Minibinder swaps against a Rhodobacterales N-acetyltransferase domain-containing protein

The target is an N-acetyltransferase domain-containing protein from Rhodobacterales.

Target sequence: MNNTVENIYKTPCLTIRNFADSDWKRLQGFGGKPQVARMMMSLKSPWSEQDVKIWMKRAPYCGRLGFRAGIYLGADLIGFVGIGGNPASCAYAIDPDYWGKGYASEAFHGLLSHCFKHLGLEFVEADHFTDNPASGRILQKSGFVQTGTDMGESAARLEPAPNITYRLTKSQFKAKTDEIS

Starting binder: MRSRFAGYDPEDLQRRFDRLLRRLRREAPEKIAEFRRRFRERLGTPEPTLSNAAEALEFLREFVFNDPDMEGAQ

Modelled complex:
């Protein structure tokens, strides 16, 4: 009944908001691609309609940490961000058709800024598989500091793969943002 | 064949299980009691064994990947 679609934050090019029910096909399309799903924990390839719809409805934003949200360029769903768990961890993905345009970095910086400033986040963790070095560059640009290496599982991989682990505190994020500004 | 992991080294599967369980315990500690209950119901043992290592890992992966409170940091 009530529309749960709510703008969470905006960036120069993007709006971050809850998924609409009709977004499942678009999400399935880019999230189910092996080159996306293999870099993420919970995405499948192939990704069934039923699984996408269930995944899409998990953890909507309602004014607090523990959510996933869509990244929109105008009306077009082009990716998603997420943050959750305890300690909190964060993630993002962009449709490969929109890579190389700075959208991931823009959306992700906005996520961190929103959560540190408005949602009481004090620190956050992240990781990326070693075969995804672009994610490492985005994390480091935001001020994340490597904490180690591990072996990660993914719904899109039968075997674990090496990953690099990171942590970012609120003060480190502020310091990095001030340095760049 | 019941599990996609049936051809894997059982000891390696147990190490993978332990690693993923540590992540569940860290990221969603409130879900551990539910996991243990469902694990025992599904696997018939309170802990993984070498003989059920493949099924144990598959069940834990399903539990983690379908849990709405587990955020993948990627």

All structures and binding changes here are computed predictions, and none has been checked by measurement.

1. The first candidate is Glu27→Lys in the binder's helix 1, where glutamate makes a backbone hydrogen bond with target Asn86. The predicted interaction benefits greatly, and this becomes the incumbent, the design that later swaps build on. Lysine keeps that bond and adds hydrogen bonds to target Ser89 and the Pro87 backbone, plus a salt bridge to Glu125. Replacing a negative charge with a positive one near that acid probably explains the gain.

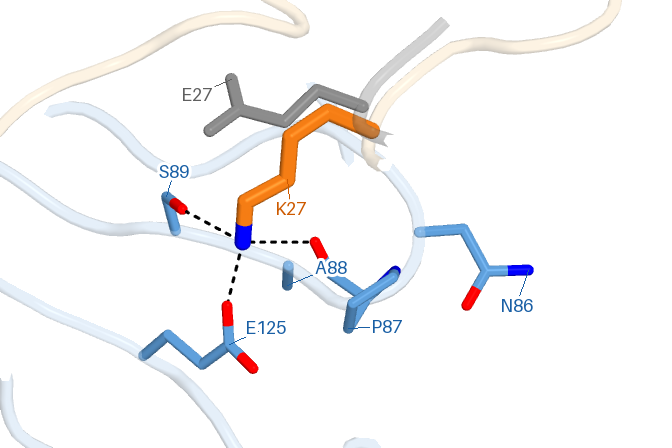
Glu27→Lys, with the old side chain gray, the new one orange, and target residues including Asn86, Pro87, Ser89 and Glu125 blue. The close-ups each come from a single predicted structure, whose polar contacts are dashed; some don't hold up in repeat predictions, and the text doesn't count them.

2. Lys27→Arg, Phe65→Met and Glu71→Phe come together. On the target, the lysine pairs with Glu125, the phenylalanine lies against Met41, Ser42 and Glu153 to Ala155, and the glutamate pairs with Arg68. These swaps are expected to leave a weaker binder and are dropped. Arg27 keeps the salt bridge, Met65 loses target Met41 and Ser42, and Phe71 trades its salt bridge for packing along target Gly82 to Gly84. Losing the ring at 65 is a plausible cause, though no swap is isolated.

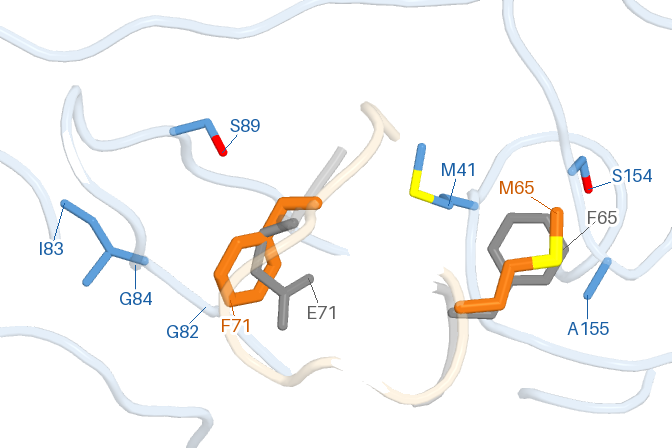
Glu71→Phe and Phe65→Met with target Met41, Gly82 to Gly84, Ser154 and Ala155.

3. Glu62→Asp, Pro68→Gln and Gln74→Tyr alter, respectively, contacts with target Lys44, with Arg58 and Ala59, and with Met39, Met40, Tyr92 and Ser135. The modelled complex appears about as stable as the incumbent, which stays. Asp62 and Tyr74 find no lasting partner, and Gln68 only grazes target Arg58, suggesting that the old contacts contribute little.

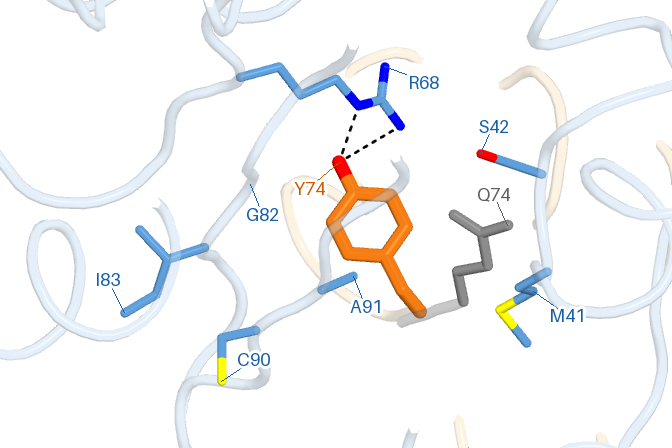
Gln74→Tyr near target Met41, Arg68 and Cys90, with the old binder overlaid on the new pose.

4. Gln74→Asp changes only the binder's last residue, which touches target Met39, Met40, Tyr92 and Ser135. The predicted grip neither tightens nor loosens, so Gln74 stays. Aspartate holds no steady contact, while binder Glu71 picks up target Met41. The tail seems able to rearrange at little cost.

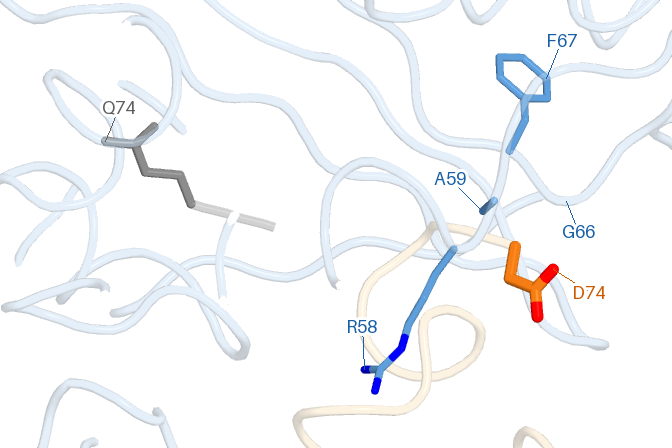
Gln74→Asp near target Arg58, Ala59, Gly66 and Phe67, with the old binder overlaid on the new pose.

5. Asn66→Gln lengthens a helix 3 residue whose backbone hydrogen-bonds to target Arg58. Set against the incumbent, its computed binding is indistinguishable, and it is not kept. Glutamine merely brushes target Asp51, Ile54, Arg58 and Arg68, so the lost bond may matter little.

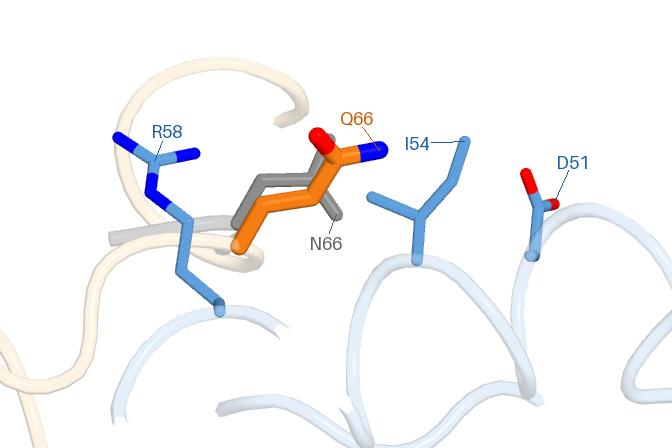
Asn66→Gln with target Asp51, Ile54 and Arg58.

6. Arg26→Glu reverses a helix 1 charge that pairs with target Glu125. The predicted binding verdict is unfavorable, and Arg26 stays. Glutamate loses the salt bridge and scarcely reaches target Asn86 and Pro87. As at position 27, an acid probably sits poorly near the target's own negative charge.

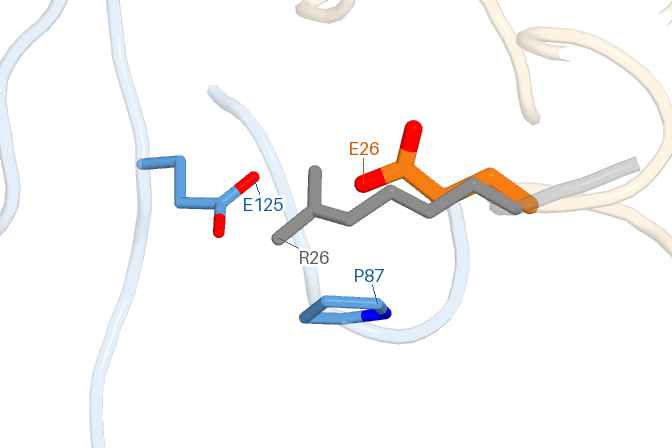
Arg26→Glu with target Pro87 and Glu125.

7. Phe65→Val replaces the helix 3 ring that covers target Met41, Ser42, Glu153, Ser154 and Ala155. The modelled interaction suffers badly, and the incumbent stands. Valine reaches only Met41 and Ala155 of that patch, and binder Arg19 and Arg23 lose packing too. A short, branched side chain apparently cannot span this surface.

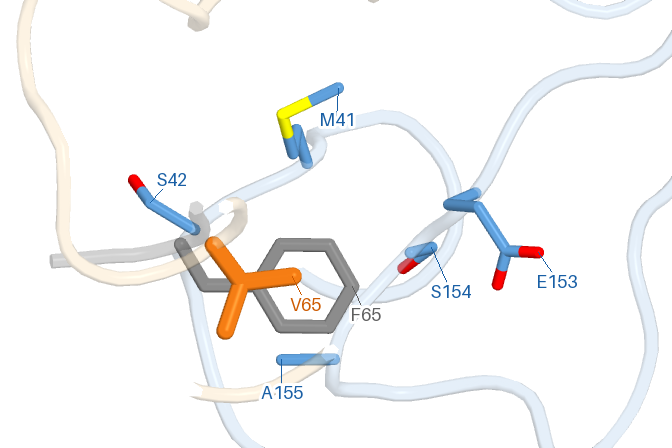
Phe65→Val with target Met41, Ser42 and Glu153 to Ala155.

8. Lys27→His, Asp69→Asn and Ala73→Lys change residues that meet target Glu125, Gly85, and Cys90, Ala126 and Asp127, respectively. The result is predicted to be an equally good binder and is not adopted. His27 hydrogen-bonds to target Glu125, Asn69 still bonds to target Gly85, and Lys73 shifts its packing to target Ala91 and Tyr92. Preserved polar links may explain the tolerance, although the swaps could also offset one another.

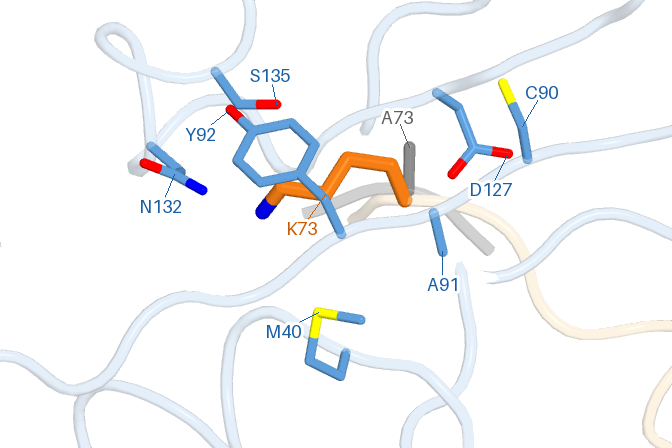
Ala73→Lys with target Cys90, Ala91, Tyr92 and Asp127.

9. Arg26→Glu, Glu62→Asp and Gln74→Lys alter the partners of target Glu125, Lys44 and the Met39 region. Computed binding is far inferior to the incumbent's, so all are dropped. Glu26 again loses its salt bridge, whereas Asp62 keeps its own and Lys74 lies against target Met39 to Met41 and Phe129. The reversal at 26 likely contributes, but the contacts do not explain why the loss exceeds that of candidate 6.

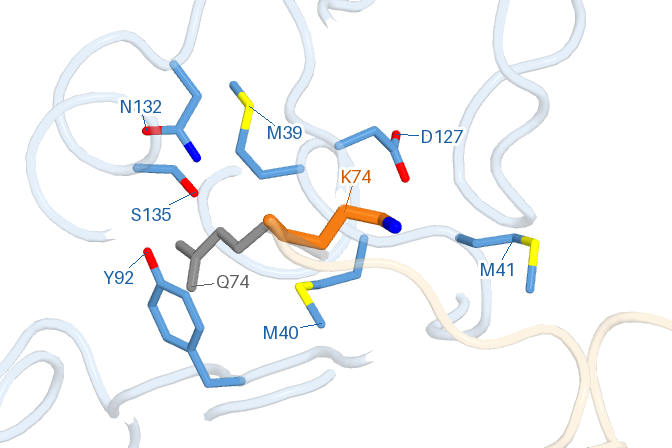
Gln74→Lys with target Met39 to Met41, Tyr92 and Ser135.

10. Lys27→Leu puts a hydrocarbon where lysine bonds to target Asn86, Pro87, Ser89 and Glu125. The predicted verdict is unfavorable, and Lys27 stays. The pose shifts, leaving leucine against target Met41 and parting binder Asp69 from target Gly85. The likely cause is that leucine's side chain offers neither a charge nor a hydrogen-bond donor.

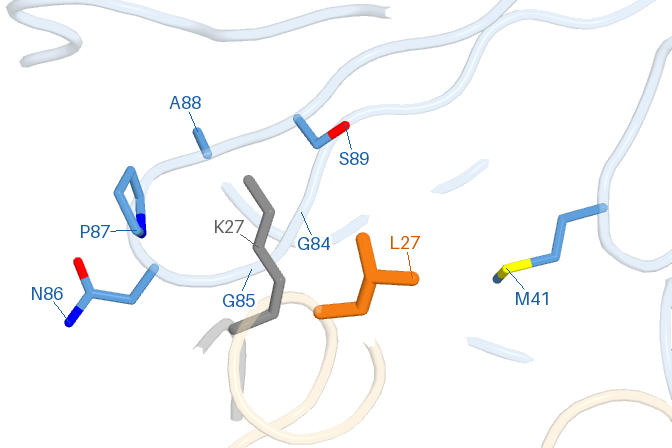
Lys27→Leu with target Met41 and Gly84 to Ser89.

11. Arg16→Ala shortens a helix 1 residue that pairs with target Glu153, hydrogen-bonds to the Leu158 backbone and rests on Pro160. The predicted interaction suffers greatly, and the swap is discarded. No reliable pose emerges, so new contacts are unknown. The arginine probably anchors helix 1 to this target loop.

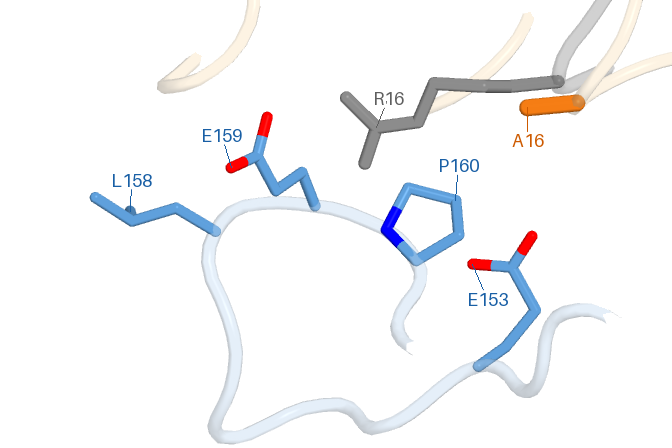
Arg16→Ala with target Glu153 and Leu158 to Pro160.

12. Arg16→Ser, Lys27→Arg and Glu71→Lys change the salt-bridge partners of target Glu153, Glu125 and Arg68. They are expected to leave a much weaker binder, and the incumbent stands. The candidate cannot be placed with confidence. Losing Arg16 may be enough, as with alanine, though Lys71 could also repel target Arg68.

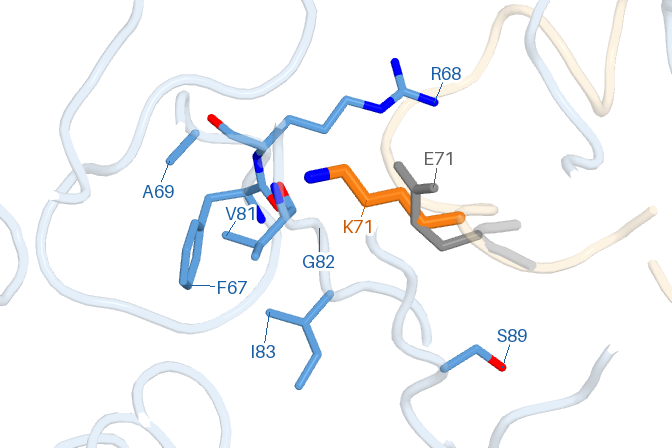
Glu71→Lys near target Arg68, Gly82 and Ser89, with the candidate overlaid on the earlier design's pose.

13. Arg2→Glu, Asn66→Thr and Glu71→Phe come together. Arg2 has no lasting contact, the Asn66 backbone bonds to target Arg58, and Glu71 pairs with target Arg68 and touches Ser89. The modelled complex appears more stable, and this becomes the incumbent. Glu2 stays free, Thr66 keeps the backbone bond, and Phe71 spreads over target Arg68, Gly82 to Gly84 and Ser89. Glycines leave a flat surface that may suit a ring. Still, no swap is isolated, and Phe71 also appears in the unsuccessful candidate 2.

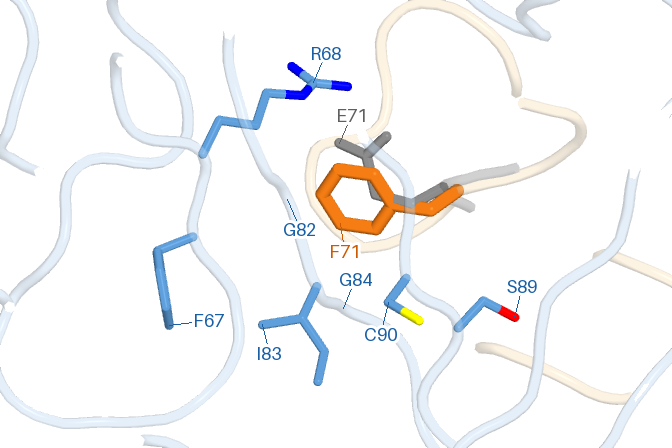
Glu71→Phe with target Arg68, Gly82 to Gly84 and Ser89.

14. Ala28→Val enlarges a loop residue just after helix 1 that has no steady target contact. The predicted grip tightens, and the swap joins the incumbent. Valine has no steady contact either, so the contacts do not explain the gain.

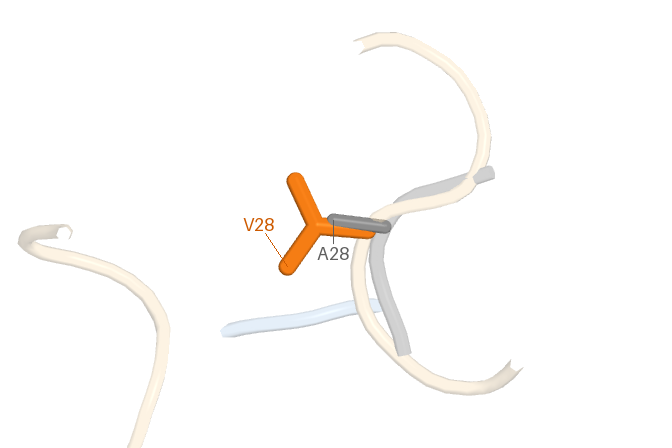
Ala28→Val, with no target residue near enough to draw.

15. Arg4→Tyr changes a residue in the binder's opening loop that leans on target Leu158. Computed binding is far inferior to the incumbent's, and Arg4 stays. There is no trustworthy pose to inspect. The site may need arginine's flexibility or its charge, but the old contact alone does not explain so large a loss.

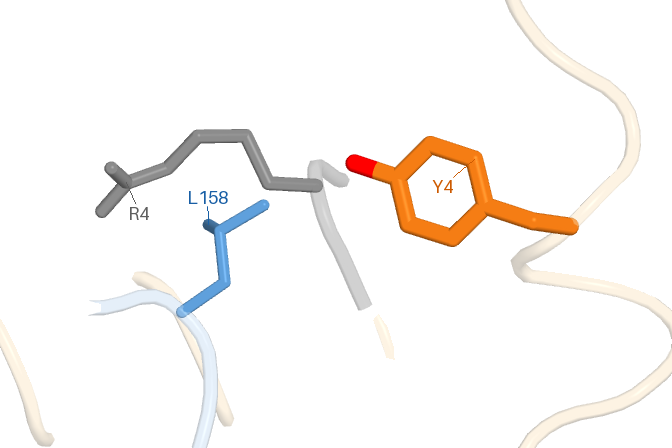
Arg4→Tyr beside target Leu158, with the candidate overlaid on the earlier design's pose.

16. Phe5→Trp, Leu20→His and Phe71→Glu alter residues resting on target Leu158, Glu153 and the surface around Gly82 to Gly84, respectively. The predicted verdict is strongly unfavorable, and none is kept. The pose is uncertain. Because earlier incumbents tolerate Glu71, extra bulk at 5 or polarity at 20 may contribute, but the effects cannot be separated.

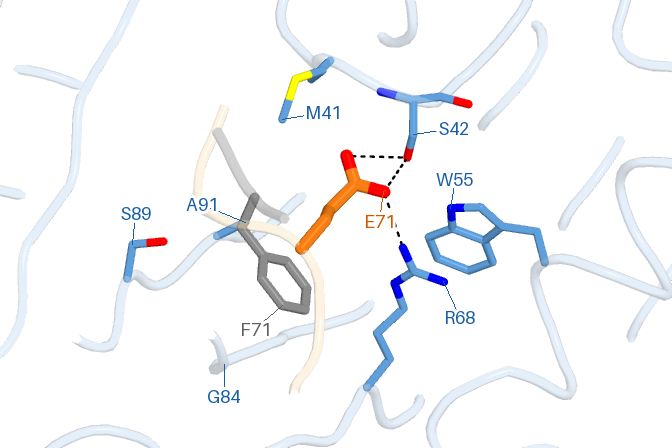
Phe71→Glu with target Arg68, Gly84, Ser89 and Ala91.

17. Phe65→Thr puts a small polar residue where the ring spans target Met41, Ser42 and Glu153 to Ala155. The modelled interaction suffers severely, and Phe65 stays. Threonine touches only target Ser42. As with valine, the side chain is probably too small to bridge the two target loops.

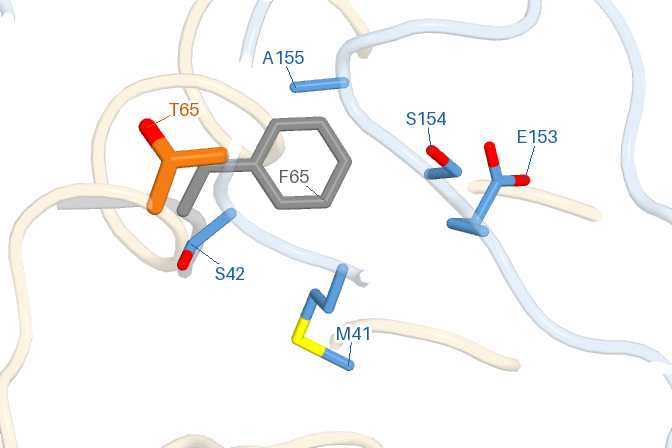
Phe65→Thr with target Met41, Ser42 and Glu153 to Ala155.

The best design overall is candidate 14, which carries Arg2→Glu, Glu27→Lys, Ala28→Val, Asn66→Thr and Glu71→Phe. It is predicted to bind far better than the start, and its interface is modelled with confidence.

Final binder: MESRFAGYDPEDLQRRFDRLLRRLRRKVPEKIAEFRRRFRERLGTPEPTLSNAAEALEFLREFVFTDPDMFGAQ

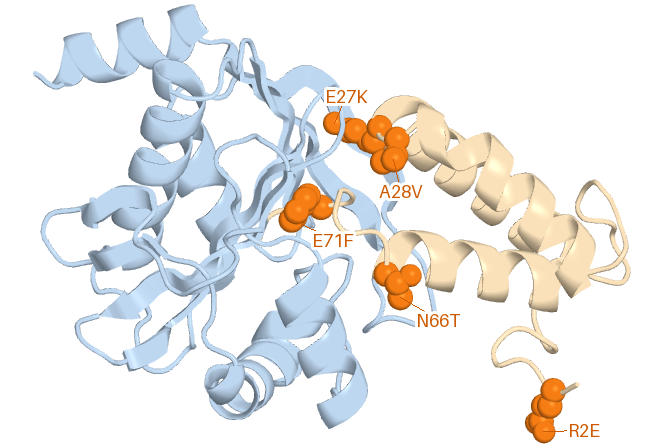
The final complex, with the target pale blue, the binder pale orange and side chains that differ from the start as orange spheres.

The predictions favor a binder whose helix 1 presents positive side chains to the target's acids: Arg16 to Glu153, and Arg26 and Lys27 to Glu125. They also favor a large aromatic at binder position 65, bridging the target's Met41 and Glu153 loops, and keeping Arg4 beside target Leu158. Binder Arg23 and Arg61 pair with target Asp127 and Glu153, but their importance is untested. Phe71 over the target's Gly82 to Gly84 strand is supported only in company with Glu2 and Thr66, and binder Val28 helps for no visible reason. Binder positions 66 and 74 tolerate the single swaps tried. The predictions argue against acids at 26 or 27, leucine at 27, small side chains at 16 or 65, and tyrosine at 4.